# Heavy- and light-chain contacts on a STAS-like domain

The target is a STAS-like domain-containing protein from Gammaproteobacteria, and the binder is an antibody Fv, one heavy and one light variable domain. The site poses a mixed chemical problem. Its helices offer greasy side chains that want to be buried, but acids, bases and amides sit among and around them. A binder has to cover the oily part without leaving the polar groups unanswered.

Structures and outcomes here are a structure prediction model's reading of the interface; nothing was measured at the bench.

Target: MNTIKVFELSGKNAVSIQGGRKLHEKIKDDLLAGRSVELDFEGVKIFASPFFNSSIGVFIKDIPIQTLMQRLEVKNLEQNGKELLNHVIDNAIRYYKSEGSIKNAFDEDPSEH

Starting design: VH: QVQLKQSDAELVKPGASVKISCKASGYASDGFNFHWVKQKPEQGLDWIGYIALFIGFIKYNEKFKDKVTLTADKSSSTASMHLNSLTSEDSAVYFCKRNEGGTAYWGQGTTLTVSS VL: DILMTQSHKFMSTSVGDRVSITCKASQDVGDDVAWYQQKPGRSPKVLIYSASNRQTGVPDRFTGSGSGTDFTLTISNVQSEDLTDYFCQQYGNHQETFGVGTKLELK

Here is the predicted structure of the unmutated complex.
Amino acid sequence: MNTIKVFELSGKNAVSIQGGRKLHEKIKDDLLAGRSVELDFEGVKIFASPFFNSSIGVFIKDIPIQTLMQRLEVKNLEQNGKELLNHVIDNAIRYYKSEGSIKNAFDEDPSEH
Amino acid sequence: QVQLKQSDAELVKPGASVKISCKASGYASDGFNFHWVKQKPEQGLDWIGYIALFIGFIKYNEKFKDKVTLTADKSSSTASMHLNSLTSEDSAVYFCKRNEGGTAYWGQGTTLTVSS
Amino acid sequence: DILMTQSHKFMSTSVGDRVSITCKASQDVGDDVAWYQQKPGRSPKVLIYSASNRQTGVPDRFTGSGSGTDFTLTISNVQSEDLTDYFCQQYGNHQETFGVGTKLELK
């Protein structure tokens, strides 16, 4: 199991899309290959949705939530960070379910040829 | 589709504690939050809180934080609600609920009767 | 806490009528409102989600409208099985709140 110290990537503030993309790139190959990853948030104090969306939320497109829950462990995340991450994941599930419906409609529309 | 099966009705004495369970089954689930709702006929529906299985997060409605403890077991897909120090005000139907893709799935409800 | 206020606890109607049940949020909730039907002894049933989206299997006579703070459930051509309870609910901030409900009954 690979443990990533998020503080070493983002510092105290886990808030930016770019910071989230850095974390995503660090973990995507392991998670997509079926390996477990642990994220350690010790020292990280400020959180925003762009960071969690670009680091973790985007996995919902390709990985079912039950599978993601089995592969991805999170520790030392403060309560407000936990709540925000949960919100981001819930929104991602709703978003990608809606996107799937839209993609199916567009895939069946011959007028786009 | 989600099926939520709740434990049977309870008749208990004031001052006791009770555990109400909710087991999820029969789905390729995308949901990971269990919500709990209290219903009394004259008072409508009160949201109690939720437990998030992925991150281990629990949020309580402030009204219930001293009455209720939420727990969950990932391996059995079972959420439980523990109510303590029961009074007649706790007599109600309690529902578990999971939100899925813009809609919600509800358990059948568990009737709790607190009677001296 | 976001309060969801249904202005009428009871509404009287006749089969075939059109009725509108209103719900007001104390703060802007966007479109994050659901409408439920509940029959005695049963669990709530989702009729409308996201303010205006009809749940699969719900008859066309049920429509939802509104956004922000003011929401309406409209039942056209009321049927006898519609004479039951209706609730609004907001779900926009992970704290869910419900209206007290409106009982639709025969005039």

Residues are numbered sequentially along each chain shown, not by an antibody scheme. On the target, I65, L68, M69, L72, I89 and I93 make up the greasy patch, with K82, E83, N86, D90, R94 and K97 among the polar residues around it.

In the starting design, heavy F32 and F54 cover much of the patch, and L53 rests on M69. Heavy I55 lies against V74, K82 and L85, while F57 covers Q79, K82 and E83. Heavy Y50 hydrogen-bonds to N86, K59 pairs with E83, and light H94 meets H87.

## Heavy CDR-H2 over N86 and the greasy patch

Trial 1 makes the heavy-chain mutation A52P. With A52P, the predicted affinity of the binder for the target falls sharply. A52 is a small CDR-H2 residue that only grazes target N86, and the model finds no reliable placement for P52. Proline is more rigid than alanine, so it may disturb the loop that carries Y50 and F54. The starting design remains the best design so far.

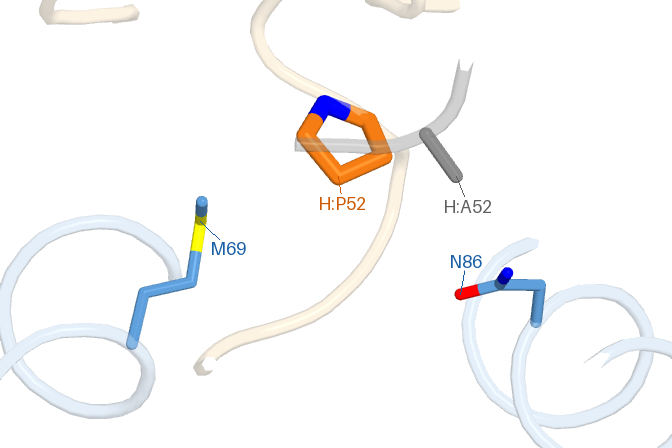
Close-up of heavy A52P, old side chain gray, new one orange, with target residues M69 and N86 in blue. Throughout, dashed lines are the polar contacts of just the one model drawn; a bond that most other predictions lack is treated as absent in the text.

Trial 2 combines heavy Y50S + F54Y. Against the target, the Y50S + F54Y form is predicted to perform far worse than the best design so far. Y50 hydrogen-bonds to target N86, and F54 is buried against L68, M69, L72 and I89; neither replacement gets a trustworthy position. Serine is much smaller than tyrosine, and Y54 brings a polar hydroxyl to a greasy pocket, so either could plausibly hurt. The pair can't be separated, and it is not carried forward.

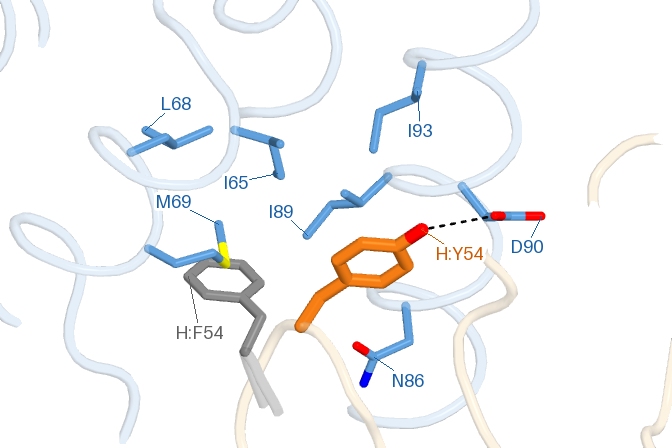
Close-up of heavy F54Y, with target residues including L68, M69, I89 and I93.

Trial 3 combines heavy G31Y + F54L. Assuming the binder acquires G31Y + F54L, the complex with the target is predicted to be less stable. G31, in CDR-H1, has only a marginal contact with target I65, whereas F54 fills the patch formed by L68, M69, L72 and I89. The model is unsure where Y31 and L54 go. Leucine is still greasy but lacks the flat ring, and Y31 adds bulk nearby; which matters more is open. The starting design stays in place.

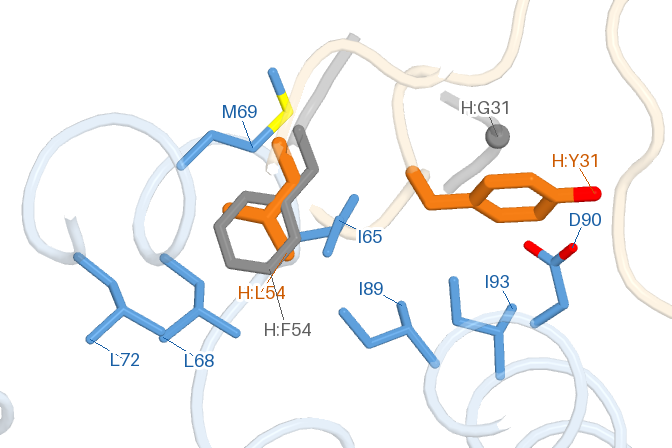
Close-up of heavy F54L and G31Y, with target residues including I65, L68, M69, L72 and I89.

Trial 4 makes the single heavy mutation Y50N. Y50N leaves the binder a weaker one, by prediction. The tyrosine's hydrogen bond to target N86 gives way to an asparagine whose placement is uncertain. Asparagine can also hydrogen-bond, but it is shorter and has no ring, so it probably serves this spot less well. Here Y50 is changed alone, so the loss belongs to this position. The mutation is dropped.

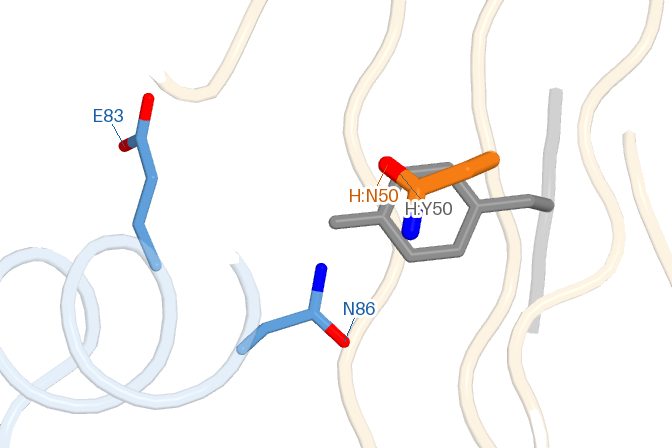
Close-up of heavy Y50N, with target residues E83 and N86.

## Heavy CDR-H1 and the outer end of CDR-H2

Trial 5 combines heavy F32V + F57S. With F32V + F57S, the binder's predicted affinity for the target falls. F32 covers target I65, N86, I89 and I93, but V32 keeps only I65. F57 lies on Q79, K82 and E83, while S57 merely skims Q79 and N86, and the whole pose shifts. Both replacements are smaller, which likely leaves target surface uncovered. Their shares can't be told apart, and neither is kept.

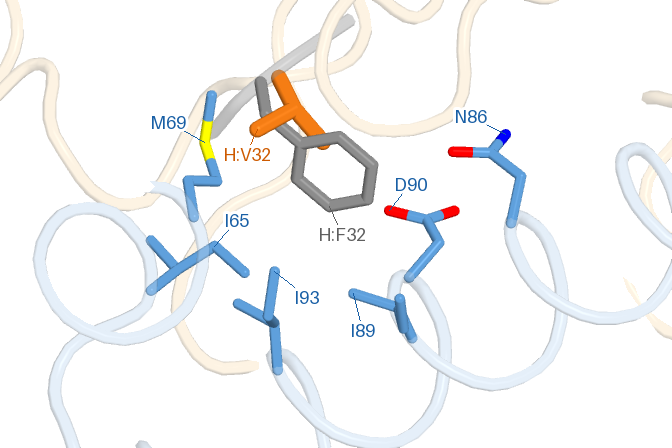
Close-up of heavy F32V, with target residues including I65, M69, N86, I89 and I93.

Trial 6 combines heavy N33D + Y50R. Against the target, the N33D + Y50R form is predicted to perform worse than the best design so far. N33 lightly touches target N86 and D90; D33 holds no steady contact. R50 gives up the tyrosine's hydrogen bond to N86 for a glancing touch on D90, and K59 loses its salt bridge with E83. An acid at 33 probably sits poorly near the acid D90, though the result belongs to the pair. The starting design still leads.

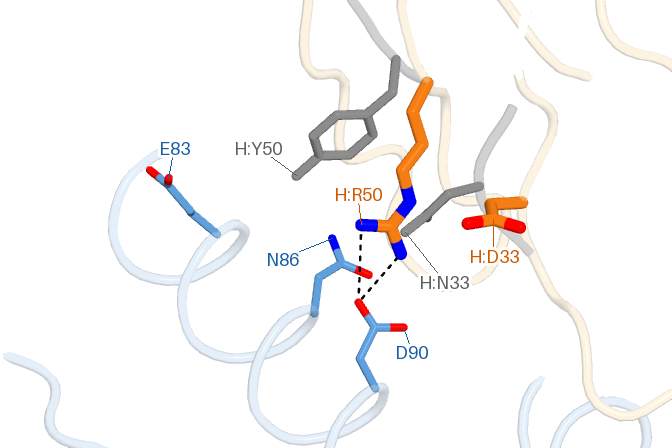
Close-up of heavy Y50R and N33D, with target residues E83, N86 and D90.

Trial 7 makes the heavy mutation F57K. Assuming the binder acquires F57K, the complex with the target is predicted to be far less stable. The phenylalanine covers target Q79, K82 and E83, and the model can't place the lysine with confidence. Lysine lacks the ring and brings a positive charge close to K82, which may outweigh any attraction to E83. This mutation stands alone, so the drop is its own. It is not carried forward.

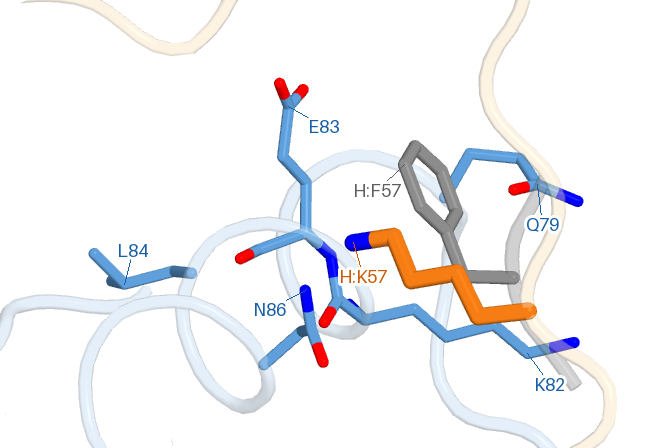
Close-up of heavy F57K, the variant laid onto the earlier design's pose, with target residues Q79, K82, E83, L84 and N86.

Trial 8 makes the heavy mutation N33H. N33H leaves the binder a far stronger one, by prediction. Where N33 only grazes target N86 and D90, H33 hydrogen-bonds to N86. The pose shifts, so that I55 also reaches I89 and F57 reaches N86, while K59 loses its salt bridge with E83 and light H94 loses its packing on H87. Histidine is larger than asparagine and still polar, which may suit this amide-and-acid corner. N33H becomes part of the best design so far.

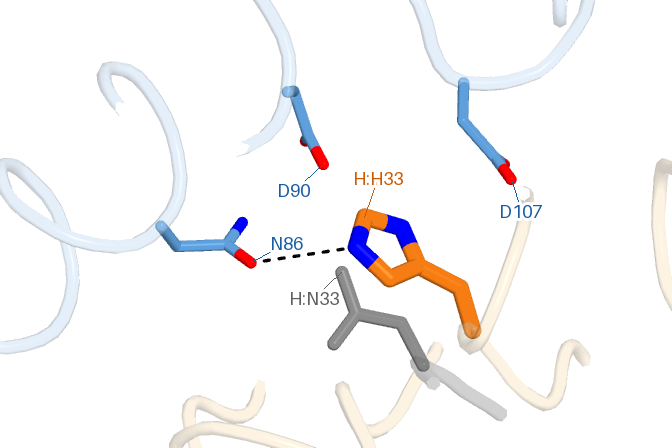
Close-up of heavy N33H, with target residues N86, D90 and D107.

## CDR-H1 and the light-chain edge

Trial 9 combines heavy S29F + light H94Y. With S29F + H94Y, the predicted affinity of the binder for the target falls sharply. F29 gains little, touching target I65 and Q66 only in passing, while light Y94 moves onto H87. The pose shifts, and heavy H33 and Y50 both lose their hydrogen bonds to N86. Two bulkier aromatics may push the binder away from that polar anchor, but the trial can't say which is responsible. The N33H design remains the best.

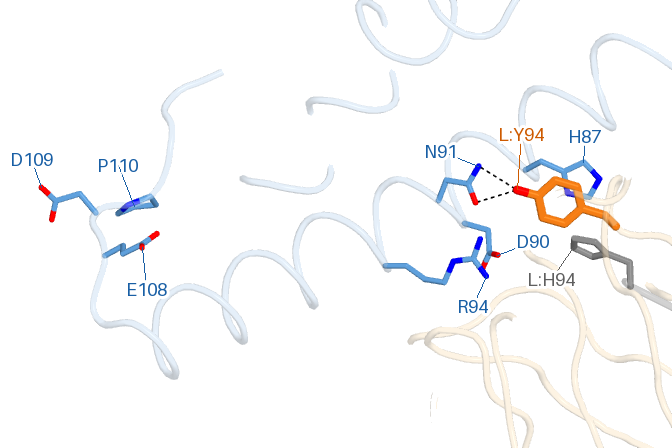
Close-up of light H94Y, with target residues including H87, D90, N91 and R94.

Trial 10 combines heavy F32L + F57Y. Against the target, the F32L + F57Y form is predicted to perform better than the best design so far. L32 keeps the contacts of F32 with target I65, Q66 and M69, and Y57 keeps those of F57 with Q79, K82, E83 and N86. S29 gains a hydrogen bond to K97, while H33 loses its bond to N86. Tyrosine keeps the ring and adds a polar hydroxyl, a plausible match for these polar neighbours. Credit stays with the pair, and both mutations are kept.

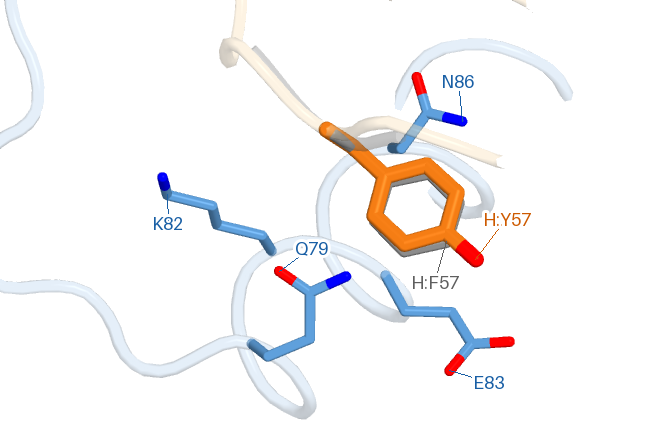
Close-up of heavy F57Y, with target residues Q79, K82, E83 and N86.

Trial 11 combines heavy S29T + A104Q. Assuming the binder acquires S29T + A104Q, the complex with the target is predicted to be about as stable as before. Position 29 still hydrogen-bonds to target K97, now through the backbone of T29. A104, in CDR-H3, has no steady target contact, and neither does Q104. Serine and threonine are similar, so a small effect is unsurprising. The best design so far does not change.

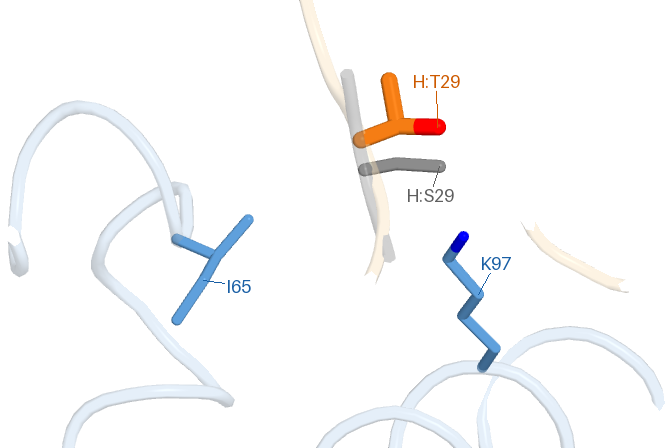
Close-up of heavy S29T, with target residues I65 and K97.

Trial 12 makes the light-chain mutation G92K. G92K leaves the binder about equally good, by prediction. Neither G92, in CDR-L3, nor K92 holds a steady contact with the target, so the added charge apparently finds no partner. The mutation is not carried forward.

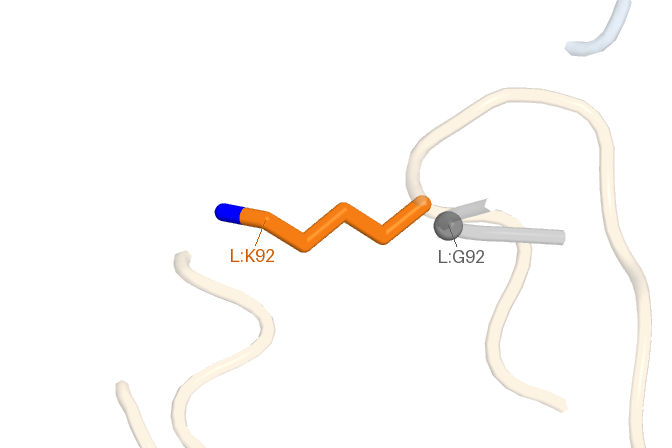
Close-up of light G92K, with no target residue close enough to be drawn.

## From Q66 across N86 to D90

Trial 13 combines heavy A28I + I58A + A104Q. With these three mutations, the binder's predicted affinity for the target rises. A28 makes a backbone hydrogen bond to target Q66, whereas I28 lays its side chain on Q66. A58 skims Q79 much as I58 does, and Q104 again stays clear of the target. H33 regains its hydrogen bond to N86, while S29 loses K97 and L32 loses Q66 and M69. The larger I28 may cover more surface, but the gain can't be assigned within the trio. All three mutations join the best design so far.

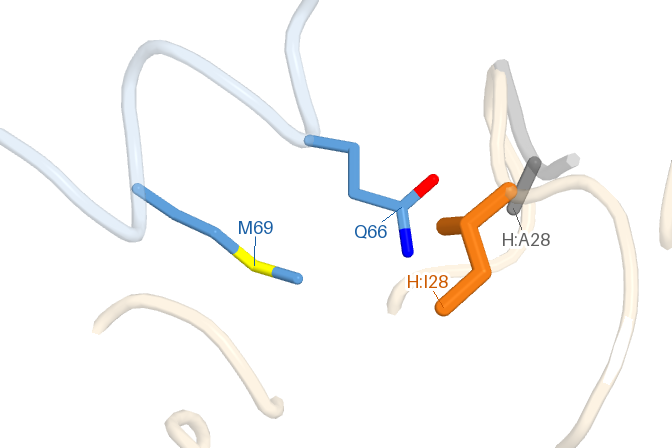
Close-up of heavy A28I, with target residues Q66 and M69.

Trial 14 makes the light mutation H94L. Against the target, the H94L form is predicted to perform worse than the best design so far. H94 barely meets target D90, while L94 lies against it. Light D32 gains a salt bridge with R94 and the backbone of light Y91 a hydrogen bond to it, but heavy H33 loses its hydrogen bond to D90. A greasy leucine can't answer an acid's charge, which may explain part of the loss; the contacts as a whole don't settle it. H94 stays.

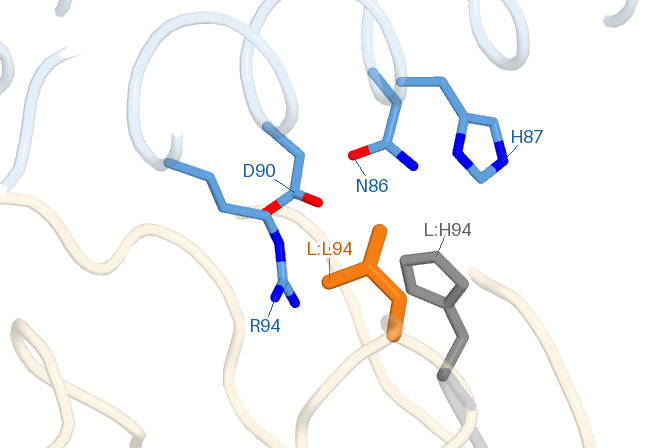
Close-up of light H94L, with target residues N86, H87, D90 and R94.

Trial 15 combines heavy A52N + light H94L. Assuming the binder acquires A52N + H94L, the complex with the target is predicted to be more stable. A52 only brushes target N86, but N52 hydrogen-bonds to it. L94 again lies on D90, and H33 again loses its bond to that acid. Since H94L alone is predicted to weaken this same parent, A52N makes the difference in the presence of L94, plausibly through its polar amide. Both mutations are carried forward.

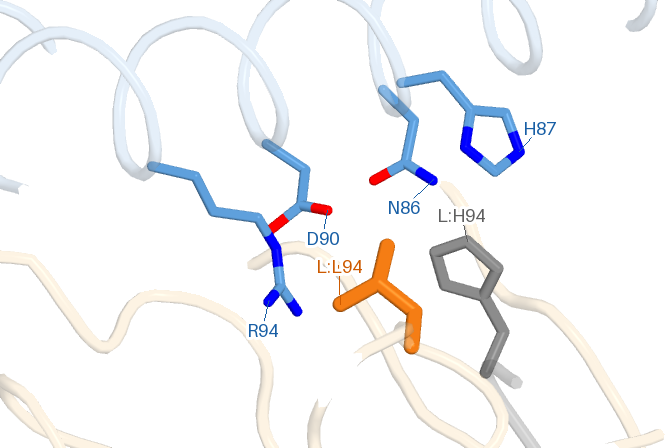
Close-up of light H94L, with target residues N86, H87, D90 and R94.

## The overall best design

The overall best is the trial 15 design, predicted to bind far better than the start. It carries heavy A28I, F32L, N33H, A52N, F57Y, I58A and A104Q, plus light H94L.

Final design: VH: QVQLKQSDAELVKPGASVKISCKASGYISDGLHFHWVKQKPEQGLDWIGYINLFIGYAKYNEKFKDKVTLTADKSSSTASMHLNSLTSEDSAVYFCKRNEGGTQYWGQGTTLTVSS VL: DILMTQSHKFMSTSVGDRVSITCKASQDVGDDVAWYQQKPGRSPKVLIYSASNRQTGVPDRFTGSGSGTDFTLTISNVQSEDLTDYFCQQYGNLQETFGVGTKLELK

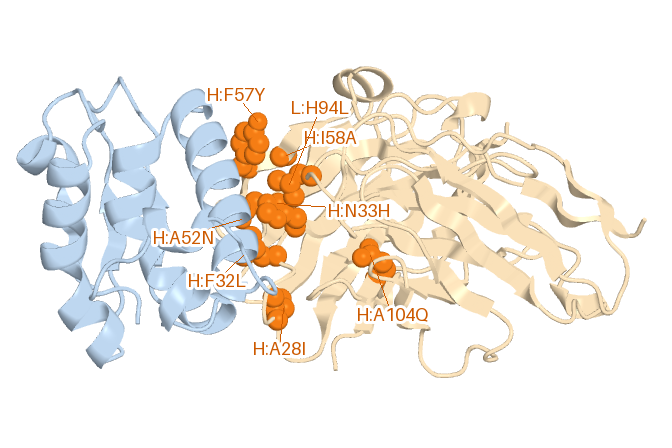
The whole final complex, target pale blue and binder pale orange, with side chains that differ from the start as orange spheres.

## What this target wants from a binder

The predictions favor a polar cluster facing target N86. In the final design, heavy H33, Y50 and N52 all hydrogen-bond to it. Position 33 favors histidine; aspartate fares worse, though only alongside Y50R. Position 50 favors tyrosine: asparagine alone weakens the design, and serine and arginine appear only in weaker pairs. Position 52 favors asparagine over proline, with the caveat that N52 is tried only together with light L94.

Around that cluster, the greasy patch wants apolar cover. Heavy F54 sits on L68, M69, L72 and I89, with L53 on M69 and I55 nearby. Keeping F54 looks prudent, although its tyrosine and leucine versions each come with a second mutation. At position 32, leucine belongs to a better pair and valine to a worse one, so enough apolar bulk to cover I65 and its neighbours seems wise.

Position 57 wants an aromatic ring over Q79, K82, E83 and N86. Lysine alone is strongly unfavorable, serine appears in a weaker pair, and tyrosine in a better one.

At the edges, the final design pairs heavy K74 with E73 and light D32 with R94, charge matches worth preserving though never tested by mutation. Light position 94 depends on context: leucine is unfavorable alone but acceptable beside heavy N52, and tyrosine appears only in a much weaker pair. Changes that never reach the target, such as light G92K, promise little. What the predictions most advise against is a rigid residue at 52, a lost ring at 50 or 57, and an acid at 33 close to D90.